The binding site on this target, a rubrerythrin diiron-binding domain-containing protein, poses a problem of mixed chemistry. Its largely helical surface places aliphatic side chains, a methionine and a tyrosine among acidic, basic and amide groups, so a binder must cover nonpolar surface while leaving polar groups with a partner or with water.

Target sequence: MGMPFNADEVFEMAEQIERNGGKFYRTAAKKFPAVSKVFLDLAAMEDEHLKTFANMRAELSGTELEEPVFDPNGQAQMYLRVMADGHVFDVKADPVEQLATKNTPEEVLKMAIGVERDSIAFYVGLKEAVSRKAGKDKVEDIIKEEMGHIVSLNQELQDLT

Starting sequence of the 63-residue helical minibinder: SDAKEELRRLADEMAEAIENGDRDRAYRVSVRALFLVTDNLDSGAVSKEEIDRFIELLMEFIS

The predicted pose of the binder on its target:
């Protein structure tokens, strides 16, 4: 069993997800110029989420930096550990490799929906482990925005087909 | 379809878990439903109505 996460580690993982998302979208925009506008717009939104998580992390104090997140059943910790260690949901760790196998805008839009889905699954779990003082409300807003990304990506996919 | 029936069952379970305050079950079921929906968006195996219901439940859960 891995060690429990503290809030600093949890927000660092969120920052890594957002950085990888921005890199994914910018790489996709280069590879598929015909649909680059949607990807560059989404990359900018991922950049704003990164700033939001970085600010939340920077505002952590004393015990929040040292103590494990509140998780009496260990469920959020186990889920966050799988996301961080196993790369089952962290396919964003190497967007260049992932995009190398995609040859059509349709394929990359489907992959992007998966990337957004994985982020949402992580942030819903994160929200359960984050106190209101630590920014639970901001995590809620980001989840809603990520859901909107799926809607936009699916609309682009439908417009191609 | 099997995906349509599964999403309906997951949405029913999610609604029940939310009503009962069972946050852990609501979370686990919501992740399963999220993966089912996104895996089937392009295939048409799941209707817009069922997807819309799932989204409403997720928004309720995270509120």
């Amino acid at each position: 069993m891995g060690m429990p996460f503290n809030a600093d580690e949890v927000f660092e993982m969120a920052e890594q997800i957002e950085r990888n998302g921005g890199k994914f979208y910018r790489t996709a925009a280069k590879k598929f110029p015909a649909v680059s506008k949607v990807f560059l717009d989404l990359a900018a939104m991922e950049d704003e989420h990164l700033k939001t998580f970085a600010n939340m992390r920077a505002e952590l104090s004393g015990t929040e930096l040292e103590e494990p997140v509140f998780d009496p059943n260990g469920q959020a910790q186990m889920y966050l550990r799988v996301m961080a260690d196993g790369h089952v949901f962290d396919v964003k760790a190497d967007p260049v490799e992932q995009l190398a196998t995609k040859n059509t805008p349709e394929e990359v839009l489907k992959m992007a929906i998966g990337v957004e889905r994985d982020s949402i699954a992580f942030y819903v779990g994160l929200k359960e482990a984050v106190s209101r003082k630590a920014g639970k409300d901001k995590v809620e807003d980001i989840i809603k925005e990520e859901m909107g990304h799926i809607v936009s990506l699916n609309q682009e996919l439908q417009d191609l087909t | 379809s099997d995906a349509k029936e599964e999403l309906r069952r997951l949405a029913d379970e999610m609604a029940e878990a939310i009503e009962n305050g069972d946050r852990d079950r609501a979370y686990r079921v919501s992740v399963r439903a999220l993966f089912l929906v996104t895996d089937n968006l392009d295939s048409g195996a799941v209707s817009k109505e069922e997807i819309d219901r799932f989204i409403e439940l997720l928004m309720e859960f995270i509120s």

All structures and binding effects described here were computed, not measured. Each mutant was compared with the parent, meaning the best design up to that point, and all replacements were made in the binder.

## Mutant 1: L34D/F35Y

Predicted binding was greatly reduced by L34D/F35Y. In helix 2 of the parent, L34 lay against target R117, I120 and A121, and the neighbouring F35 also rested on target R117. The mutant could not be placed reliably on the target. Burying a carboxylate in the leucine's largely nonpolar site was a plausible cost, although its effect could not be separated from that of the added tyrosine hydroxyl.

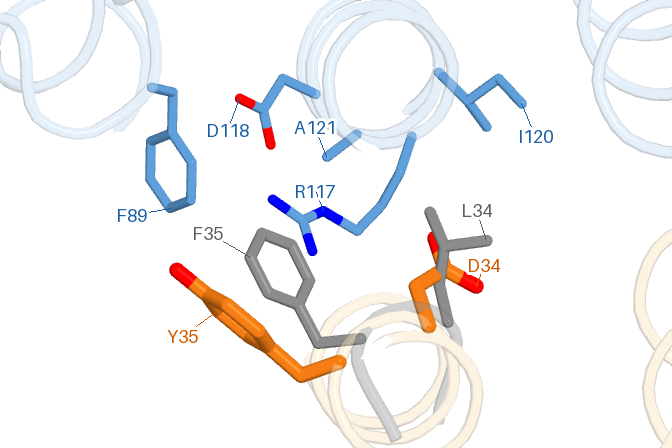
L34D/F35Y laid onto the parent's pose, with old side chains in gray, new ones in orange and target F89, R117, D118, I120 and A121 in blue. The close-ups each come from a single predicted structure, whose polar contacts are dashed; some don't hold up in repeat predictions, and the text doesn't count them.

## Mutant 2: L34Q

L34Q alone ranked lower than the parent. No dependable model of the complex was obtained. Glutamine is uncharged and similar to leucine in bulk, so the result suggested that even neutral polarity was poorly tolerated against target I120, A121 and the aliphatic stem of R117.

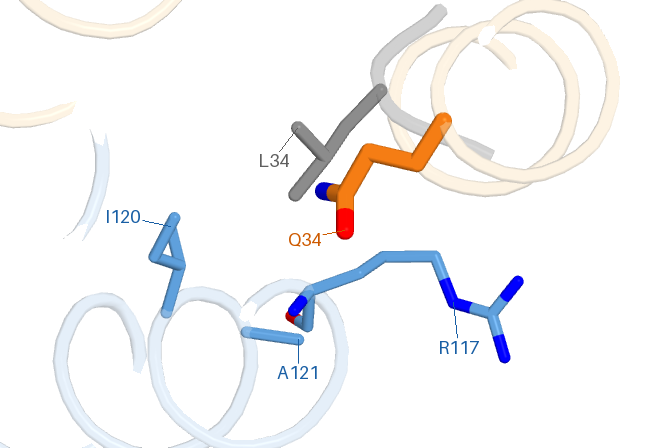
L34Q with target R117, I120 and A121.

## Mutant 3: L34F/I55R

Computed binding went down with L34F/I55R, and the binding geometry was uncertain. Binder I55, in helix 3, had only grazed target M147. Phenylalanine kept position 34 nonpolar but may have fitted less well than leucine, while arginine may have brought an unwelcome charge near the methionine. Either replacement could have caused the decline.

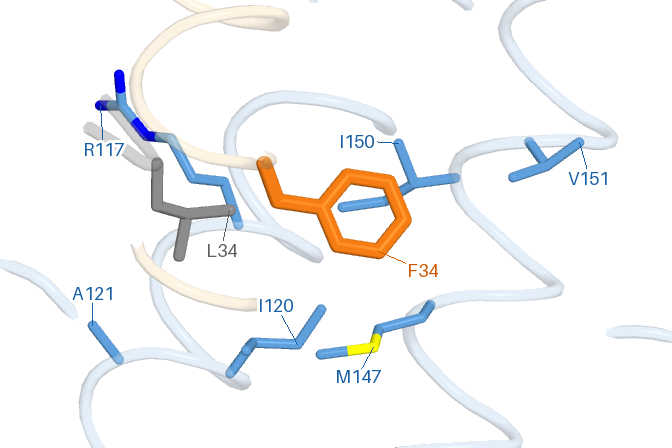
L34F with target R117, I120, A121, M147, I150 and V151.

## Mutant 4: F35D/F61V

F35D/F61V was predicted to diminish binding. In the parent, F35 lay against target R117, and F61 in helix 3 covered target V124. The mutant gave no trustworthy arrangement on the target. Exchanging both rings for shorter side chains probably removed useful contact surface, and the new acid at position 35 evidently did not compensate, despite the nearby target arginine.

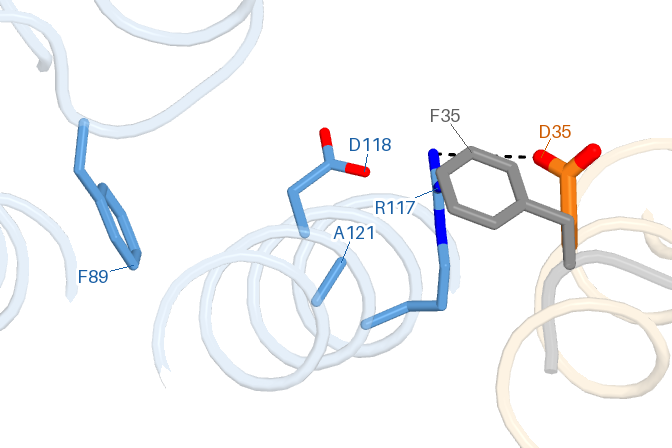
F35D with target F89, R117, D118 and A121.

## Mutant 5: D24K

With D24K, predicted binding was essentially unchanged. Binder D24, early in helix 2, had touched target Q75. The longer lysine instead hydrogen-bonded to the backbone of target N73 and lay against N73 and M78, while binder F35 gained contact with target V88. Tolerance of a charge reversal suggested that the charge at this position mattered little. The replacement was not retained.

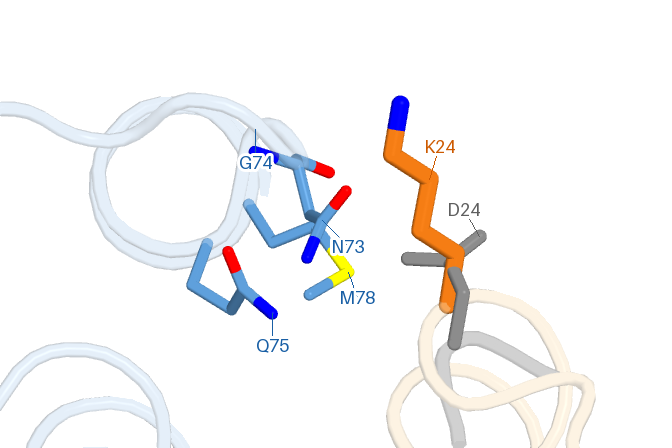
D24K with target N73, G74, Q75 and M78.

## Mutant 6: R23N

R23N reduced predicted binding. Binder R23, in helix 2, had formed a salt bridge with target E128 while lying close to the positively charged target K127. Asparagine is too short and too neutral to reproduce that pairing, and the mutant's position on the target was unresolved. The salt bridge thus appeared to be worth more than any relief from repulsion.

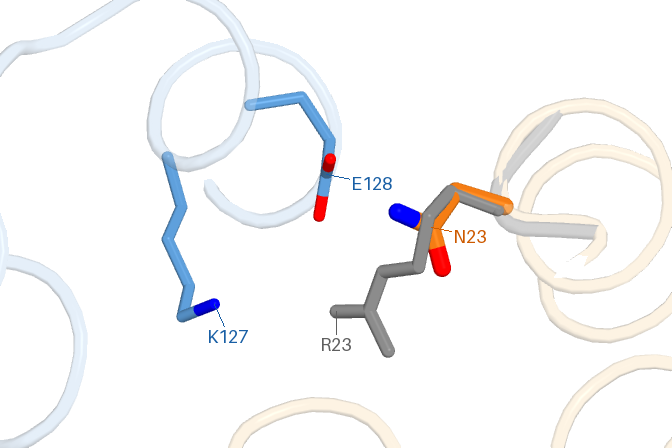
R23N laid onto the parent's pose, with target K127 and E128.

## Mutant 7: A11L

Computed binding went up sharply with A11L, and this mutant became the parent. Position 11 lies in helix 1, and neither alanine nor leucine made a persistent contact with the target. Elsewhere, binder T38 traded target I113 for I150, and binder R23 no longer lay close to target K127. These small shifts did not explain so large a gain. Leucine may have filled space between the binder's own helices and steadied its binding face, but this remained an inference.

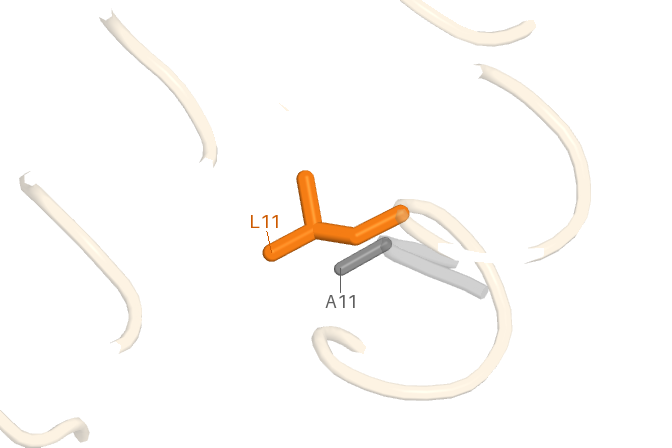
A11L, with no target residue close enough to be drawn.

## Mutant 8: S63Y

S63Y ranked far lower than the A11L parent. The binder's C-terminal serine had made only glancing contact with target K127 and E140, whereas tyrosine lay against target E140 and hydrogen-bonded to target D141. However, binder F61 lost contact with target E128, and binder R23 again approached the like-charged target K127. Accommodating the large side chain may have displaced the end of helix 3, although the contacts did not fully account for the size of the loss.

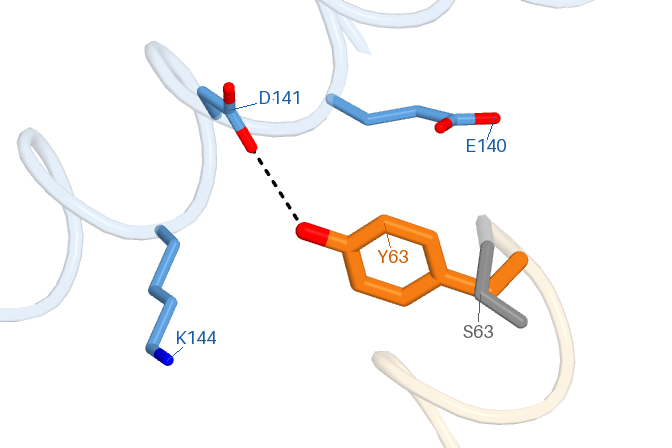
S63Y with target E140, D141 and K144.

## Mutant 9: I55F

I55F improved predicted binding and was carried forward with A11L. Both the old isoleucine and the new phenylalanine touched target M147, and in the mutant binder M59 also engaged that residue. Methionine's flexible, polarizable side chain associates well with aromatic rings, so the broader phenylalanine probably seated helix 3 more snugly around it.

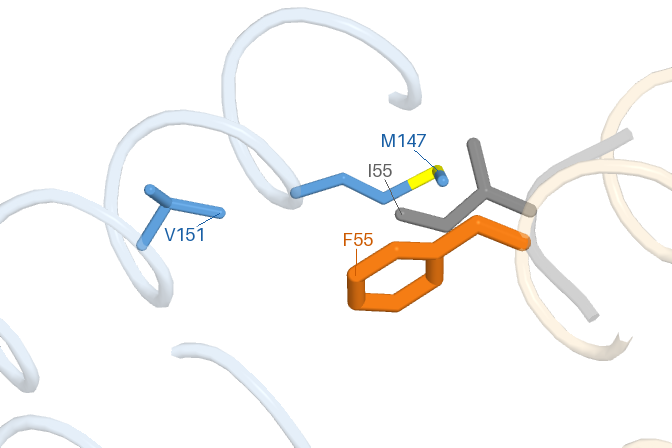
I55F with target M147 and V151.

## Mutant 10: D39N/D42F

Relative to the A11L/I55F parent, D39N/D42F lowered computed binding. The salt bridge from binder D39, in helix 2, to target R117 gave way to a hydrogen bond from the neutral asparagine. In the following loop, binder F42 kept the aspartate's contact with target L157 and also reached target K110. Binder D24 gained contact with target N73, and binder V31 lost target A121. Loss of the charge pair was a reasonable explanation, but a bulky ring at a partly polar edge of the site could also have contributed.

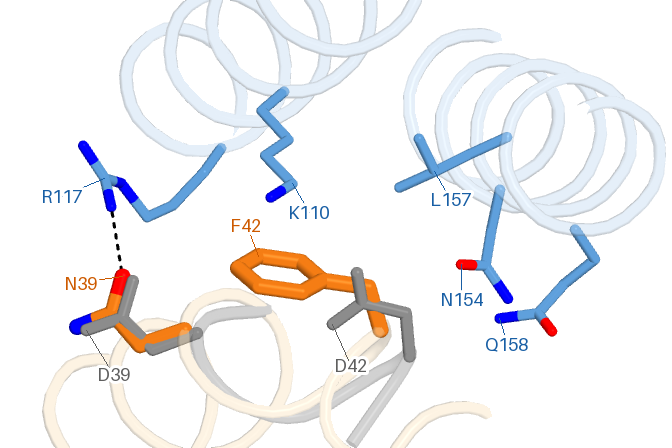
D39N/D42F with target K110, R117, N154, L157 and Q158.

## Mutant 11: Y27L/D42N

Y27L/D42N was predicted to boost binding, and both replacements passed into the parent. In helix 2, L27 preserved the tyrosine's contacts with target Y79, V124 and G125 but gave up its hydrogen bond to the backbone of target A121. Binder N42 hydrogen-bonded to target N154 and Q158, where aspartate had simply rested against target L157. Unlike a carboxylate, an amide can both donate and accept hydrogen bonds, which may have suited these partners.

The surrounding interface also shifted. Binder V31 gained target Y79, binder T38 lost target I150, binder F61 and I62 left target V124, and binder R23 moved near target K127. Neither replacement was examined alone, so the gain could be assigned only to the pair.

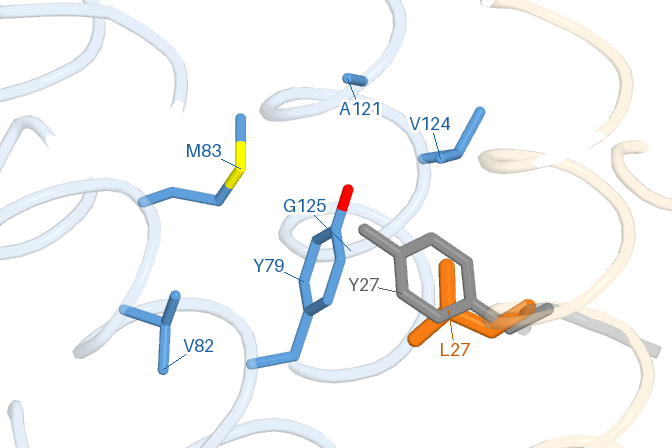
Y27L with target Y79, V82, M83, A121, V124 and G125.

## Mutant 12: L58M

L58M ranked about level with the new parent and was not kept. Methionine maintained the leucine's contact from helix 3 to target M147. Binder F55 gained contact with target V151, while binder I62 lost its backbone hydrogen bond to target K127. The two similarly sized nonpolar side chains appeared interchangeable here.

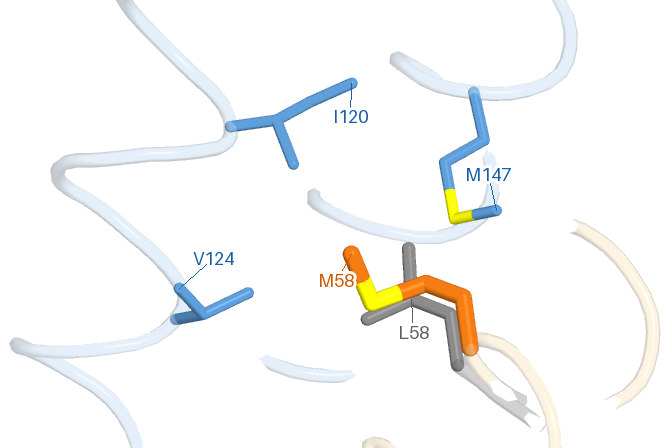
L58M with target I120, V124 and M147.

## Mutant 13: L41M

Computed binding hardly moved with L41M, and the parent was retained. The binder's loop leucine had touched target I113 and N154, whereas methionine touched target I150 and N154. Binder T38 also reached target I150, binder N42 exchanged its hydrogen bond to target N154 for contact with target L157, and binder F35 lost target V88. These gains and losses may have roughly cancelled.

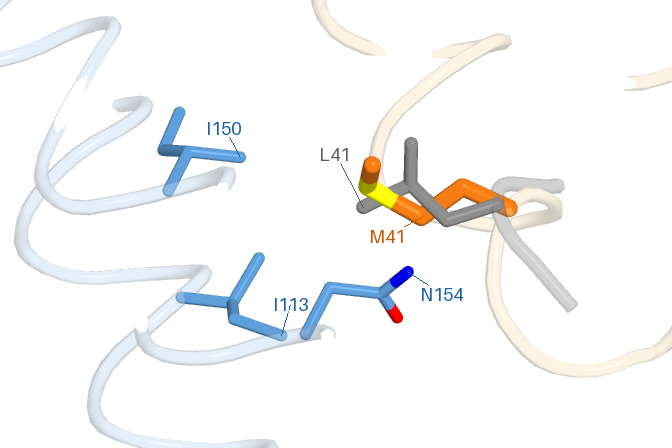
L41M with target I113, I150 and N154.

## Mutant 14: T38I

Predicted binding was reduced by T38I. In helix 2 of the parent, threonine had contacted target I113 and R117; isoleucine kept R117 but met I150 in place of I113. Binder L41 also lost target I113, while binder L27 gained target A76. The larger side chain may have crowded the adjoining loop, or the threonine hydroxyl may have been useful in itself. Added hydrophobicity did not help here, even beside aliphatic target residues.

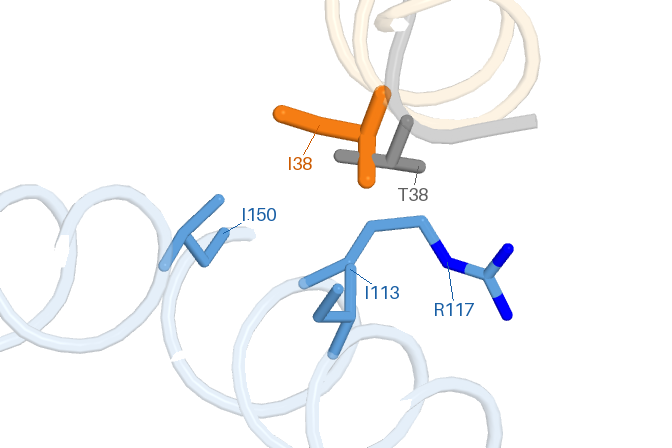
T38I with target I113, R117 and I150.

## Mutant 15: S63H

S63H left predicted binding about the same and was not adopted. Histidine formed a hydrogen bond to target E140, which the terminal serine had only brushed. A bond at a chain end competes with water and restricts a mobile residue, so its net value was probably small. The smaller ring may also have been easier to accommodate than the earlier tyrosine, although the parents differed.

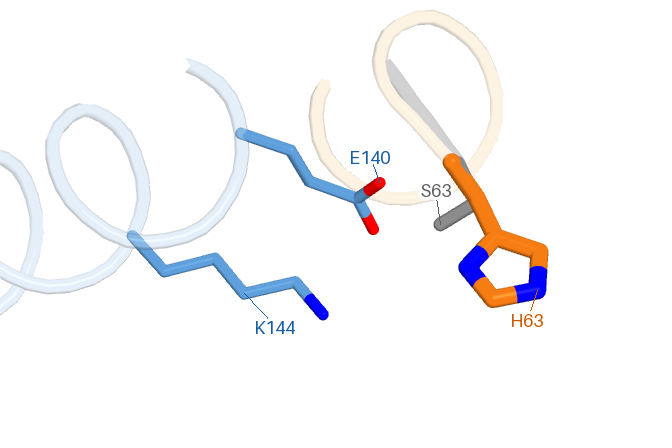
S63H with target E140 and K144.

## Mutant 16: N42F/F55M

Computed binding fell steeply with N42F/F55M. Binder F42 lay against target L157, Q158 and T161 but could not supply the asparagine's hydrogen bonds to target N154 and Q158. Binder M55 still touched target M147, although binder M59 no longer did. Binder L41 also lost target I113, and binder F61 regained target V124. The pair removed both the loop amide and a ring that had helped on its own, so both replacements may have contributed.

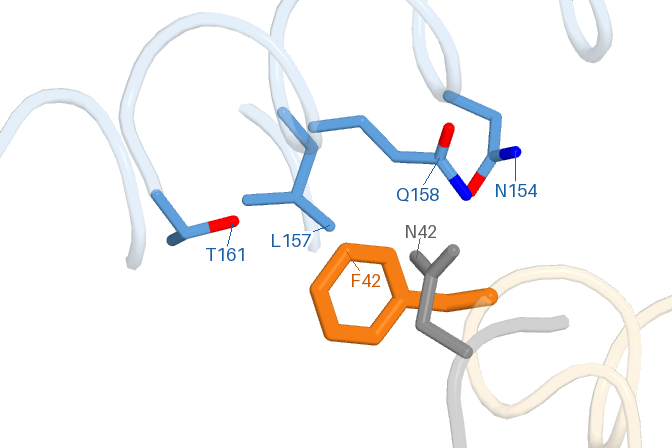
N42F with target N154, L157, Q158 and T161.

## Final design and preferences of the site

The best design overall was mutant 11, which carried A11L/Y27L/D42N/I55F. It ranked far higher than the starting design, and its interface was predicted with confidence.

Final sequence: SDAKEELRRLLDEMAEAIENGDRDRALRVSVRALFLVTDNLNSGAVSKEEIDRFFELLMEFIS

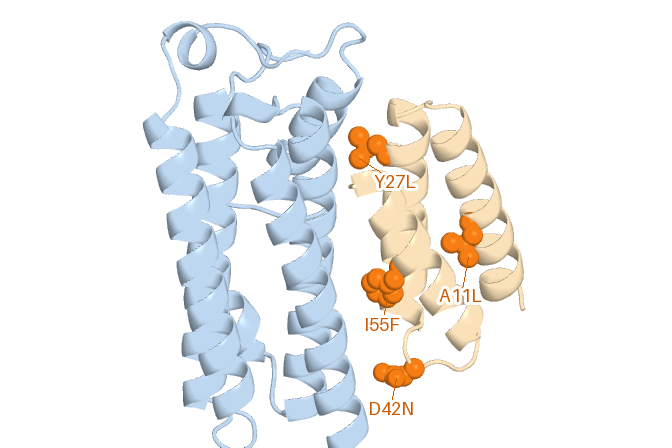
The whole final complex, with the target in pale blue, the binder in pale orange and side chains that differ from the start as orange spheres.

The predictions favored a nonpolar binding face built from two helices. In binder helix 2, L34 met target I120 and A121, F35 met target V88 and R117, and L27 covered target Y79, V124 and G125. In binder helix 3, F55, L58 and M59 gathered around target M147, with phenylalanine preferred to isoleucine at position 55 and either leucine or methionine acceptable at 58. Away from the interface, leucine was strongly favored over alanine at binder position 11.

Around this face, the favored design had matched polar partners: binder R23 for target E128, binder D39 for target R117, and binder N42 for target N154 and Q158. Evidence for binder positions 27, 35, 39, 42 and 61 came only from paired replacements and was less certain. The predictions argued against a polar residue at binder position 34, loss of the arginine at 23, isoleucine at 38 and tyrosine at 63. More tentatively, they disfavored phenylalanine at 34 or 42, neutralizing 39, and removing the rings at 35 and 61.